User: The target is peroxisomal membrane protein 2 from Endopterygota: MALSKPIMNLLASYLQNLYLHPIKTKSITSCVVGSSASIASQLVAGDSLRLDPVLAYGLYGLLFGGSIPHYFYELVERIFPEEVVAFPLAKKLLFERLIFAPIMQAFSLYTLARFEGKNHQAALKQLFALYSTVLQANWKWLTLFQVINMAFVPPMLRVLFMNLVGFGWAMFVATKRRQQNQKKST

The starting design is a 91-residue minibinder: PSPKLEKAVKKMLIKQQKNGSNSKLVLLILFVPEEMKDEDALVKMLEKFLEDDDLTDEEMIKELMELFEKMDGDDPDWDEFKKFFGFDDDN

A model of the two together, with the target as the first chain:
Amino acid sequence: MALSKPIMNLLASYLQNLYLHPIKTKSITSCVVGSSASIASQLVAGDSLRLDPVLAYGLYGLLFGGSIPHYFYELVERIFPEEVVAFPLAKKLLFERLIFAPIMQAFSLYTLARFEGKNHQAALKQLFALYSTVLQANWKWLTLFQVINMAFVPPMLRVLFMNLVGFGWAMFVATKRRQQNQKKST
Amino acid sequence: PSPKLEKAVKKMLIKQQKNGSNSKLVLLILFVPEEMKDEDALVKMLEKFLEDDDLTDEEMIKELMELFEKMDGDDPDWDEFKKFFGFDDDN
């Protein structure tokens, strides 16, 4: 069964822009995905919509969502070139999961709090309160979905699959951050 | 991936954006380099497309499909690609 023509046109346009303008396309995608995930997290909780988290996720995605992964991928290819390194795929995955993910999770939790307007001390408090829970979930679920993506998802759809995973992840983090803020206020 | 092939793919995608993108052609141009069995033949074909402004999008699709069928027609990923994006037209 073939894809409908409007969906095929949208996918082709997105992939074309991703190839020609990777940082710009990834940054806009991350901005939209992060903002939408914050909105969806608040709507699922039934709370009044607050714009502070939405803007924080949007700004984080725009500034860091395309640029950091782009340059990280370039770094990984220099560290583990396929022609000289044994088991390059496994080493790239382990480096990303064990070194990059912990650093980036800490960076994102702190930076999102600062973008919401929290001072340095409040941002650190949120980071330390959530870090272990969020990082363990990151290792468990995002590693699982990366394996599923590589093993079962057709190559042309892998980007789309990981965008959906990214949306779900951003909702999870937004939910955990909101829950932490509510616990403190009670 | 060869820098020569990447340059040709970029030029084709830019040309498609400028002239009105054909989704099937764009998807083929993005898929075919992933297989990378005979990069020289693919680069020559893309350079032909860039030089000849009289070729229609349908003619370019037909030539790319014929090239890939010749090189790797029994690849399961190619069969899945054709089926999913509607290239299984045996007219």

Where does it sit?

Advisor: Its first two helices lie along the target helix spanning Met8 to Leu20, largely nonpolar but interrupted by Asn9, Gln16 and Asn17. Its fifth helix meets target Leu3 and the patch around Met156. All structures and outcomes here are predictions, untested by experiment.

User: Binder Glu6, in helix 1, grazes target Tyr19; Leu30, in helix 2, contacts target Leu15, Tyr19 and Met156. Suppose Glu6→His + Leu30→Ile were introduced. What would happen to binding?

Advisor: It is predicted to weaken, so the starting design remains the parent. His6 hydrogen-bonds to target Tyr19, but Ile30 keeps only Leu15. Lost nonpolar contact may outweigh the new bond.

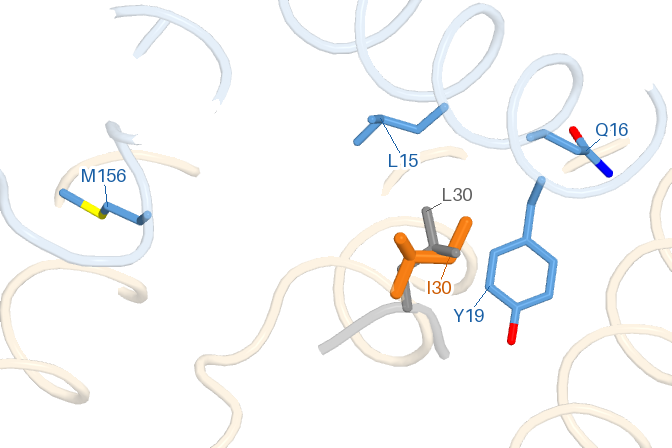
Leu30→Ile, old side chain gray and new orange, with target Leu15, Tyr19 and Met156 in blue. These views use one predicted model apiece and draw its polar contacts as dashes; the discussion ignores those that don't recur across predictions.

User: In helix 1, Lys10 lies against target Tyr19 and Leu20, while Gln17 touches target Gln16 and hydrogen-bonds to target Asn17. Is binding enhanced by Lys10→Asp + Gln17→Arg?

Advisor: No, predicted binding is diminished. Arg17 retains the hydrogen bond but loses target Gln16, and Asp10 seems too short to cover its nonpolar neighbours.

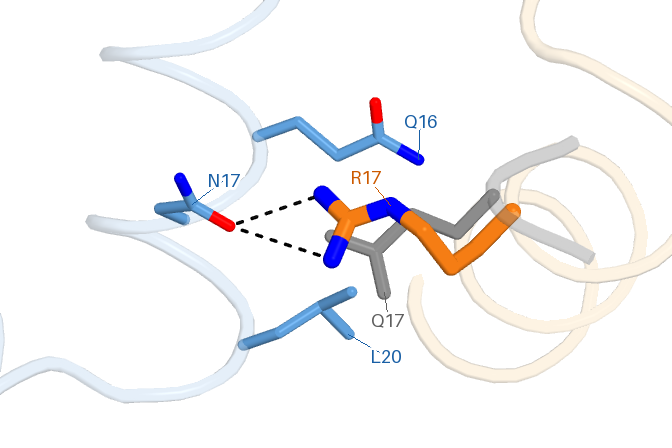
Gln17→Arg beside target Gln16, Asn17 and Leu20.

User: Phe31, in helix 2, skims target Met156; Phe85, in helix 5, contacts target Leu3, Leu11 and Met156. So if I introduce Phe31→Met + Phe85→Ile, does binding go down?

Advisor: No, it is expected to hold steady, and the parent stays. Met31 has no lasting contact and Ile85 shifts to target Met8. Binder Leu27 and Phe84 pick up target Leu11, and Phe84 also Met156, perhaps compensating.

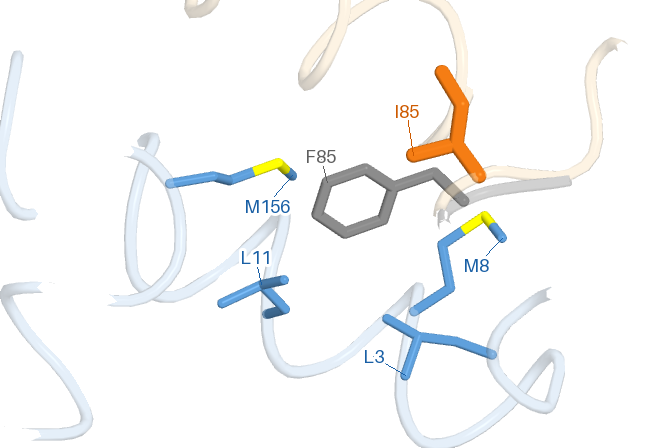
Phe85→Ile among target Leu3, Met8, Leu11 and Met156.

User: Ser21, in a binder loop, hydrogen-bonds to target Gln16. Is Ser21→Asn a gain-of-affinity replacement?

Advisor: Yes, predicted affinity improves, and this becomes the parent. Asn21 bonds to the same glutamine, while binder Lys24 leaves target Met8. These contacts don't explain the gain.

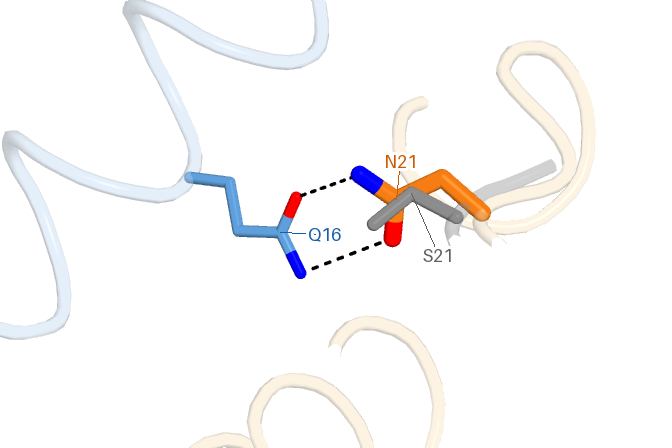
Ser21→Asn beside target Gln16.

User: Binder Gln17 engages target Gln16 and Asn17. Would the Gln17→Asn variant be a stronger or a weaker candidate?

Advisor: Far weaker, by prediction. The new side chain loses the hydrogen bond and only brushes target Gln16. One methylene shorter, its amide probably cannot span the gap.

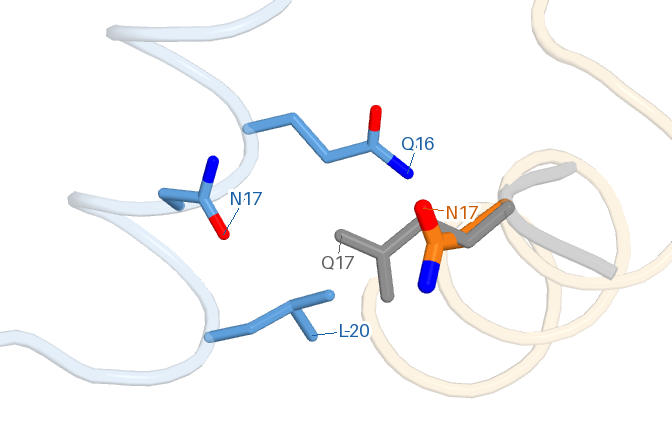
Gln17→Asn facing target Gln16, Asn17 and Leu20.

User: Leu13, in helix 1, nestles among target Gln16, Tyr19 and Leu20, with a backbone hydrogen bond to Gln16; binder Glu6 grazes Tyr19. Is it true that Glu6→Ala + Leu13→Ile would leave binding unaffected?

Advisor: No, predicted binding drops sharply, and no reliable bound arrangement emerges. Isoleucine's branching near the backbone might fit poorly, but there are no dependable contacts to judge from.

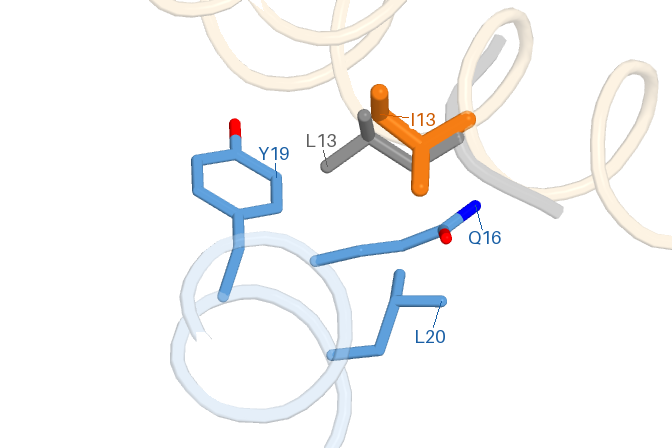
Leu13→Ile with target Gln16, Tyr19 and Leu20.

User: Suppose those same residues were changed by Glu6→Arg + Leu13→Met. What would happen?

Advisor: Binding is expected to weaken greatly. Arg6 makes a backbone hydrogen bond with target Tyr19, while Met13 loses that ring but keeps leucine's other contacts. Leucine's shape may matter, though neither replacement is isolated.

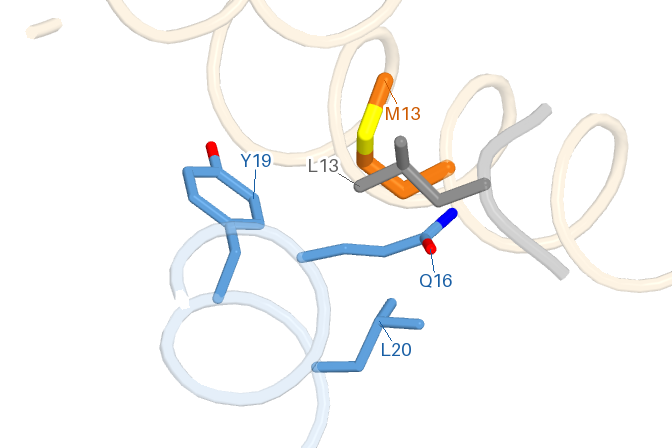
Leu13→Met with target Gln16, Tyr19 and Leu20.

User: Val9, in helix 1, rests against target Tyr19. Is binding enhanced by Val9→Thr?

Advisor: No, it is essentially unaltered in the model, so the parent stays. Threonine keeps the contact, probably because it resembles valine in shape.

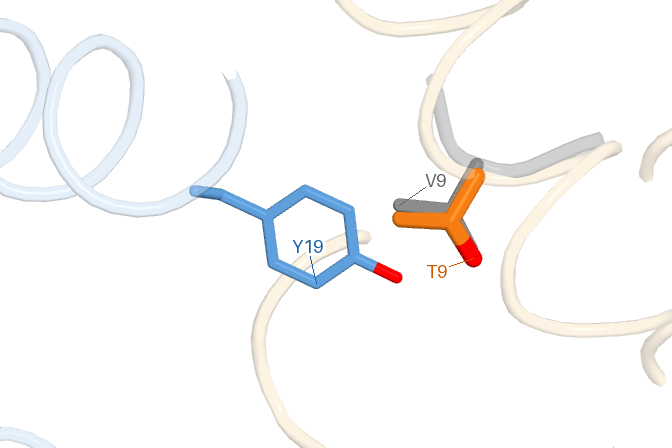
Val9→Thr beside target Tyr19.

User: Binder Glu6 skims target Tyr19, and Phe85 meets target Leu3, Leu11 and Met156. If I introduce Glu6→Asp + Phe85→Tyr, does binding go down?

Advisor: No, predicted binding holds steady; neither replacement is kept. Asp6 hydrogen-bonds to target Tyr19, and Tyr85 preserves the ring's contacts, suggesting room for a hydroxyl.

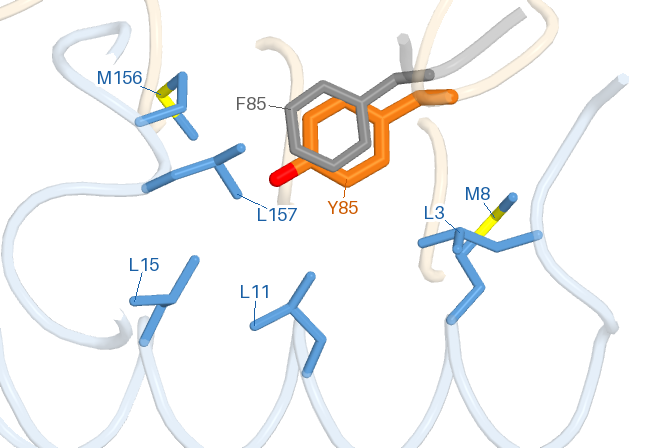
Phe85→Tyr among target Leu3, Leu11 and Met156.

User: In helix 5, Asp77 touches target Pro155, and Phe85 occupies that nonpolar patch. Does Asp77→Gly + Phe85→Ala gain affinity?

Advisor: No, it reduces computed affinity. Gly77 has no stable contact, and Ala85 scarcely reaches target Met8. Removing the ring probably leaves the patch underfilled, and glycine may loosen the helix.

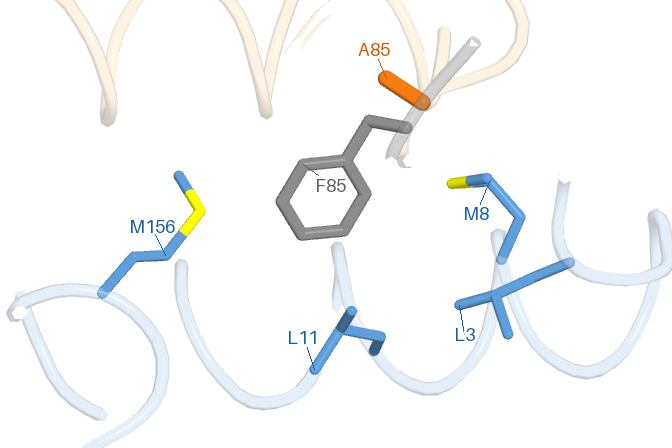
Phe85→Ala among target Leu3, Met8, Leu11 and Met156.

User: Binder Gln17 and Asn21 hydrogen-bond to target Asn17 and Gln16, respectively. Would Gln17→Met + Asn21→Gly be stronger or weaker?

Advisor: Weaker, the prediction suggests. Met17 still lies against target Gln16, but Gly21 disengages. Losing both amides' hydrogen bonds is a plausible cause.

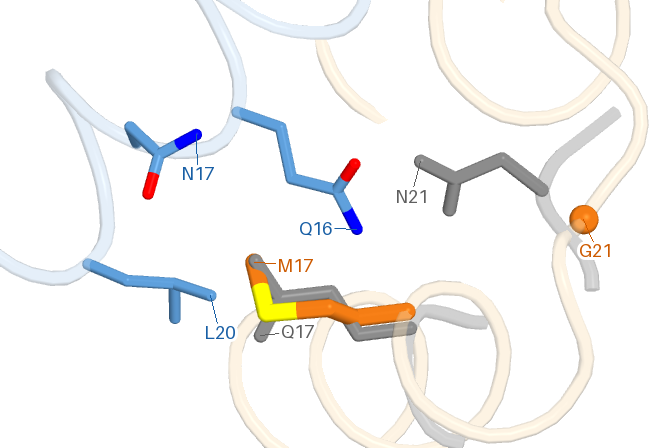
Gln17→Met + Asn21→Gly near target Gln16, Asn17 and Leu20.

User: Binder Glu6 grazes target Tyr19, and Asp77 meets target Pro155. Would Glu6→Trp + Asp77→Asn leave binding unaffected?

Advisor: No, modelled binding falls steeply. Trp6 lies against target Tyr19 and hydrogen-bonds to it, but binder Lys10 loses that tyrosine and Asn77 loses the proline. The bulky indole may displace a useful contact.

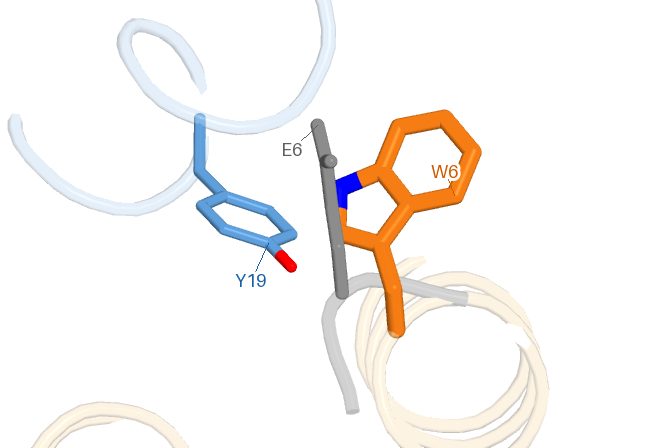
Glu6→Trp beside target Tyr19.

User: Suppose that same pair underwent Glu6→Asp + Asp77→Tyr. What would happen?

Advisor: Binding is predicted to improve, making this the parent. Asp6 hydrogen-bonds to target Tyr19, Tyr77 covers target Pro154 and Pro155, and binder Lys24 and Phe31 engage target Met8 and Met156, respectively. Aromatic rings suit proline surfaces, which may help, although neither replacement appears alone.

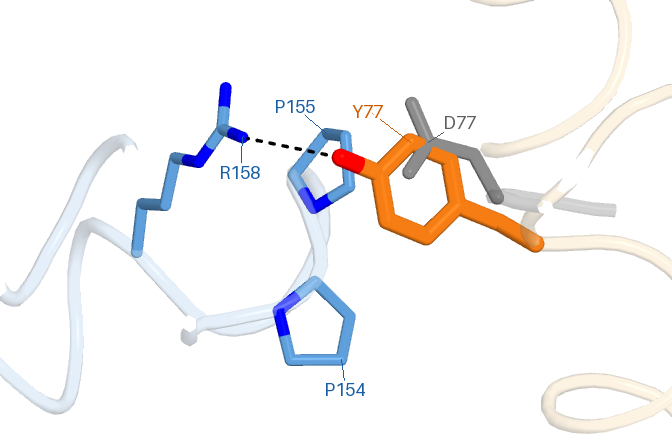
Asp77→Tyr near target Pro154, Pro155 and Arg158.

User: In helix 1, Lys10 contacts target Tyr19 and Leu20, and Ile14 shares that leucine. Is binding enhanced by Lys10→Trp + Ile14→Thr?

Advisor: No, it is diminished in the model. Trp10 keeps both partners, but Thr14 hardly reaches target Leu20, and binder Gln17 slips off target Gln16. Smaller, more polar threonine probably covers leucine less well.

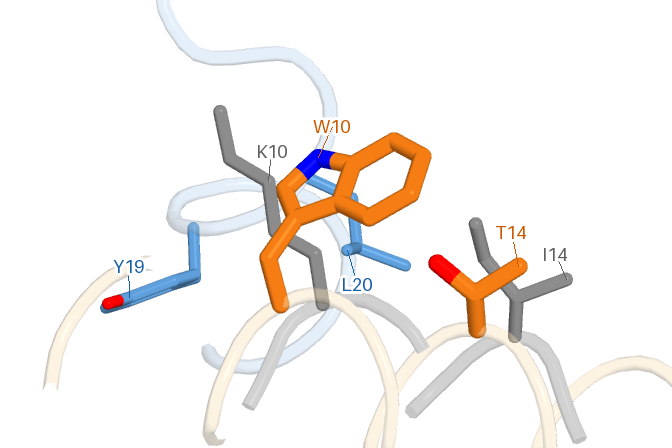
Lys10→Trp + Ile14→Thr beside target Tyr19 and Leu20.

User: Binder Asp6 hydrogen-bonds to target Tyr19, and Phe31 leans on target Met156. If I introduce Asp6→Ile + Phe31→Val, does binding go down?

Advisor: Yes, the predicted drop is large. Ile6 cannot make that side-chain bond, while Val31 still meets target Met156. The lost bond and lost ring could both contribute.

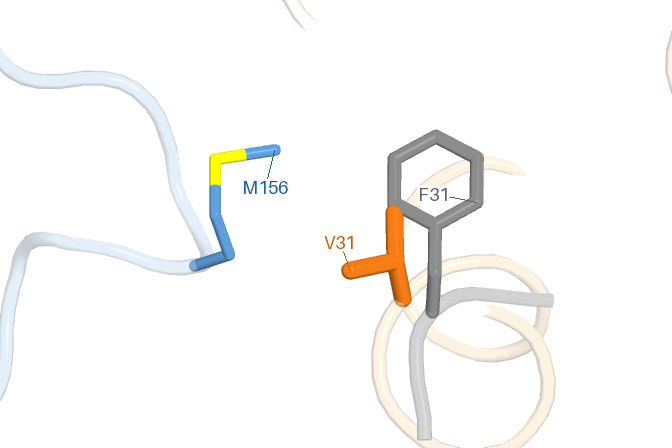
Phe31→Val beside target Met156.

User: Glu35, in helix 2, brushes target Pro155; Phe84, in helix 5, contacts target Leu3 and Leu157. Is Glu35→His + Phe84→Met a gain-of-affinity variant?

Advisor: Yes, computed affinity improves, and both are kept. His35 remains peripheral. Met84 retains both leucines, regains a backbone-to-backbone hydrogen bond with target Leu3 and reaches target Pro154, which binder Tyr77 releases. Flexible methionine may fit better, but the two effects aren't separated.

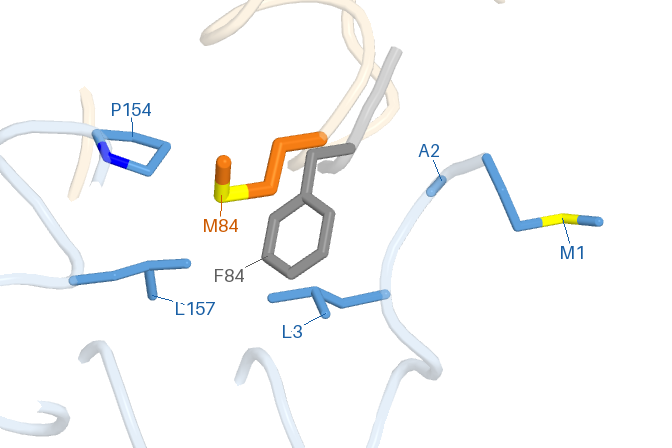
Phe84→Met among target Leu3, Pro154 and Leu157.

User: Which design is best overall?

Advisor: The one carrying Glu6→Asp + Ser21→Asn + Glu35→His + Asp77→Tyr + Phe84→Met, predicted to be far better than the start, with a confidently modelled interface: PSPKLDKAVKKMLIKQQKNGNNSKLVLLILFVPEHMKDEDALVKMLEKFLEDDDLTDEEMIKELMELFEKMDGDDPYWDEFKKMFGFDDDN

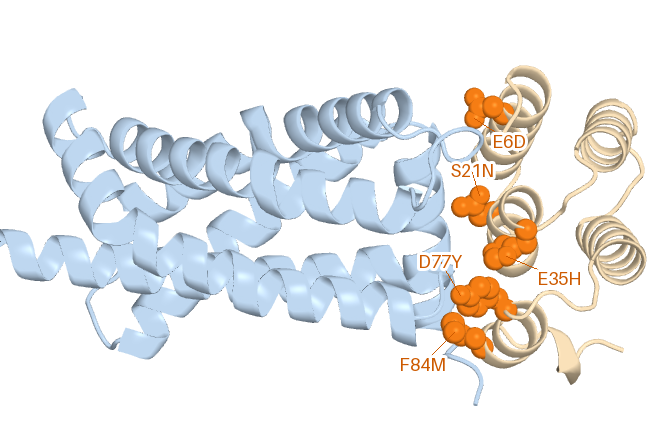
The final complex, target pale blue and binder pale orange, with side chains that differ from the start as orange spheres.

User: What does this target want from a binder?

Advisor: The predictions favor nonpolar cover for target Tyr19 and Leu20, supplied by binder Leu13, Ile14, the long chain of Lys10, and valine or threonine at 9. They favor hydrogen bonds from binder Asp6, Gln17 and Asn21 to target Tyr19, Asn17 and Gln16, respectively. Binder Leu27 and Leu30 extend the nonpolar contact, while Tyr77, Met84 and a large hydrophobic side chain at 85 cover target Leu3 and the stretch from Pro154 to Leu157.

They argue most directly against shortening binder Gln17. Paired replacements also caution against reshaping Leu13 or Leu30, shrinking Lys10 or Ile14, cutting position 85 to alanine, and placing bulky residues at 6, where an added hydrogen bond does not ensure a predicted gain.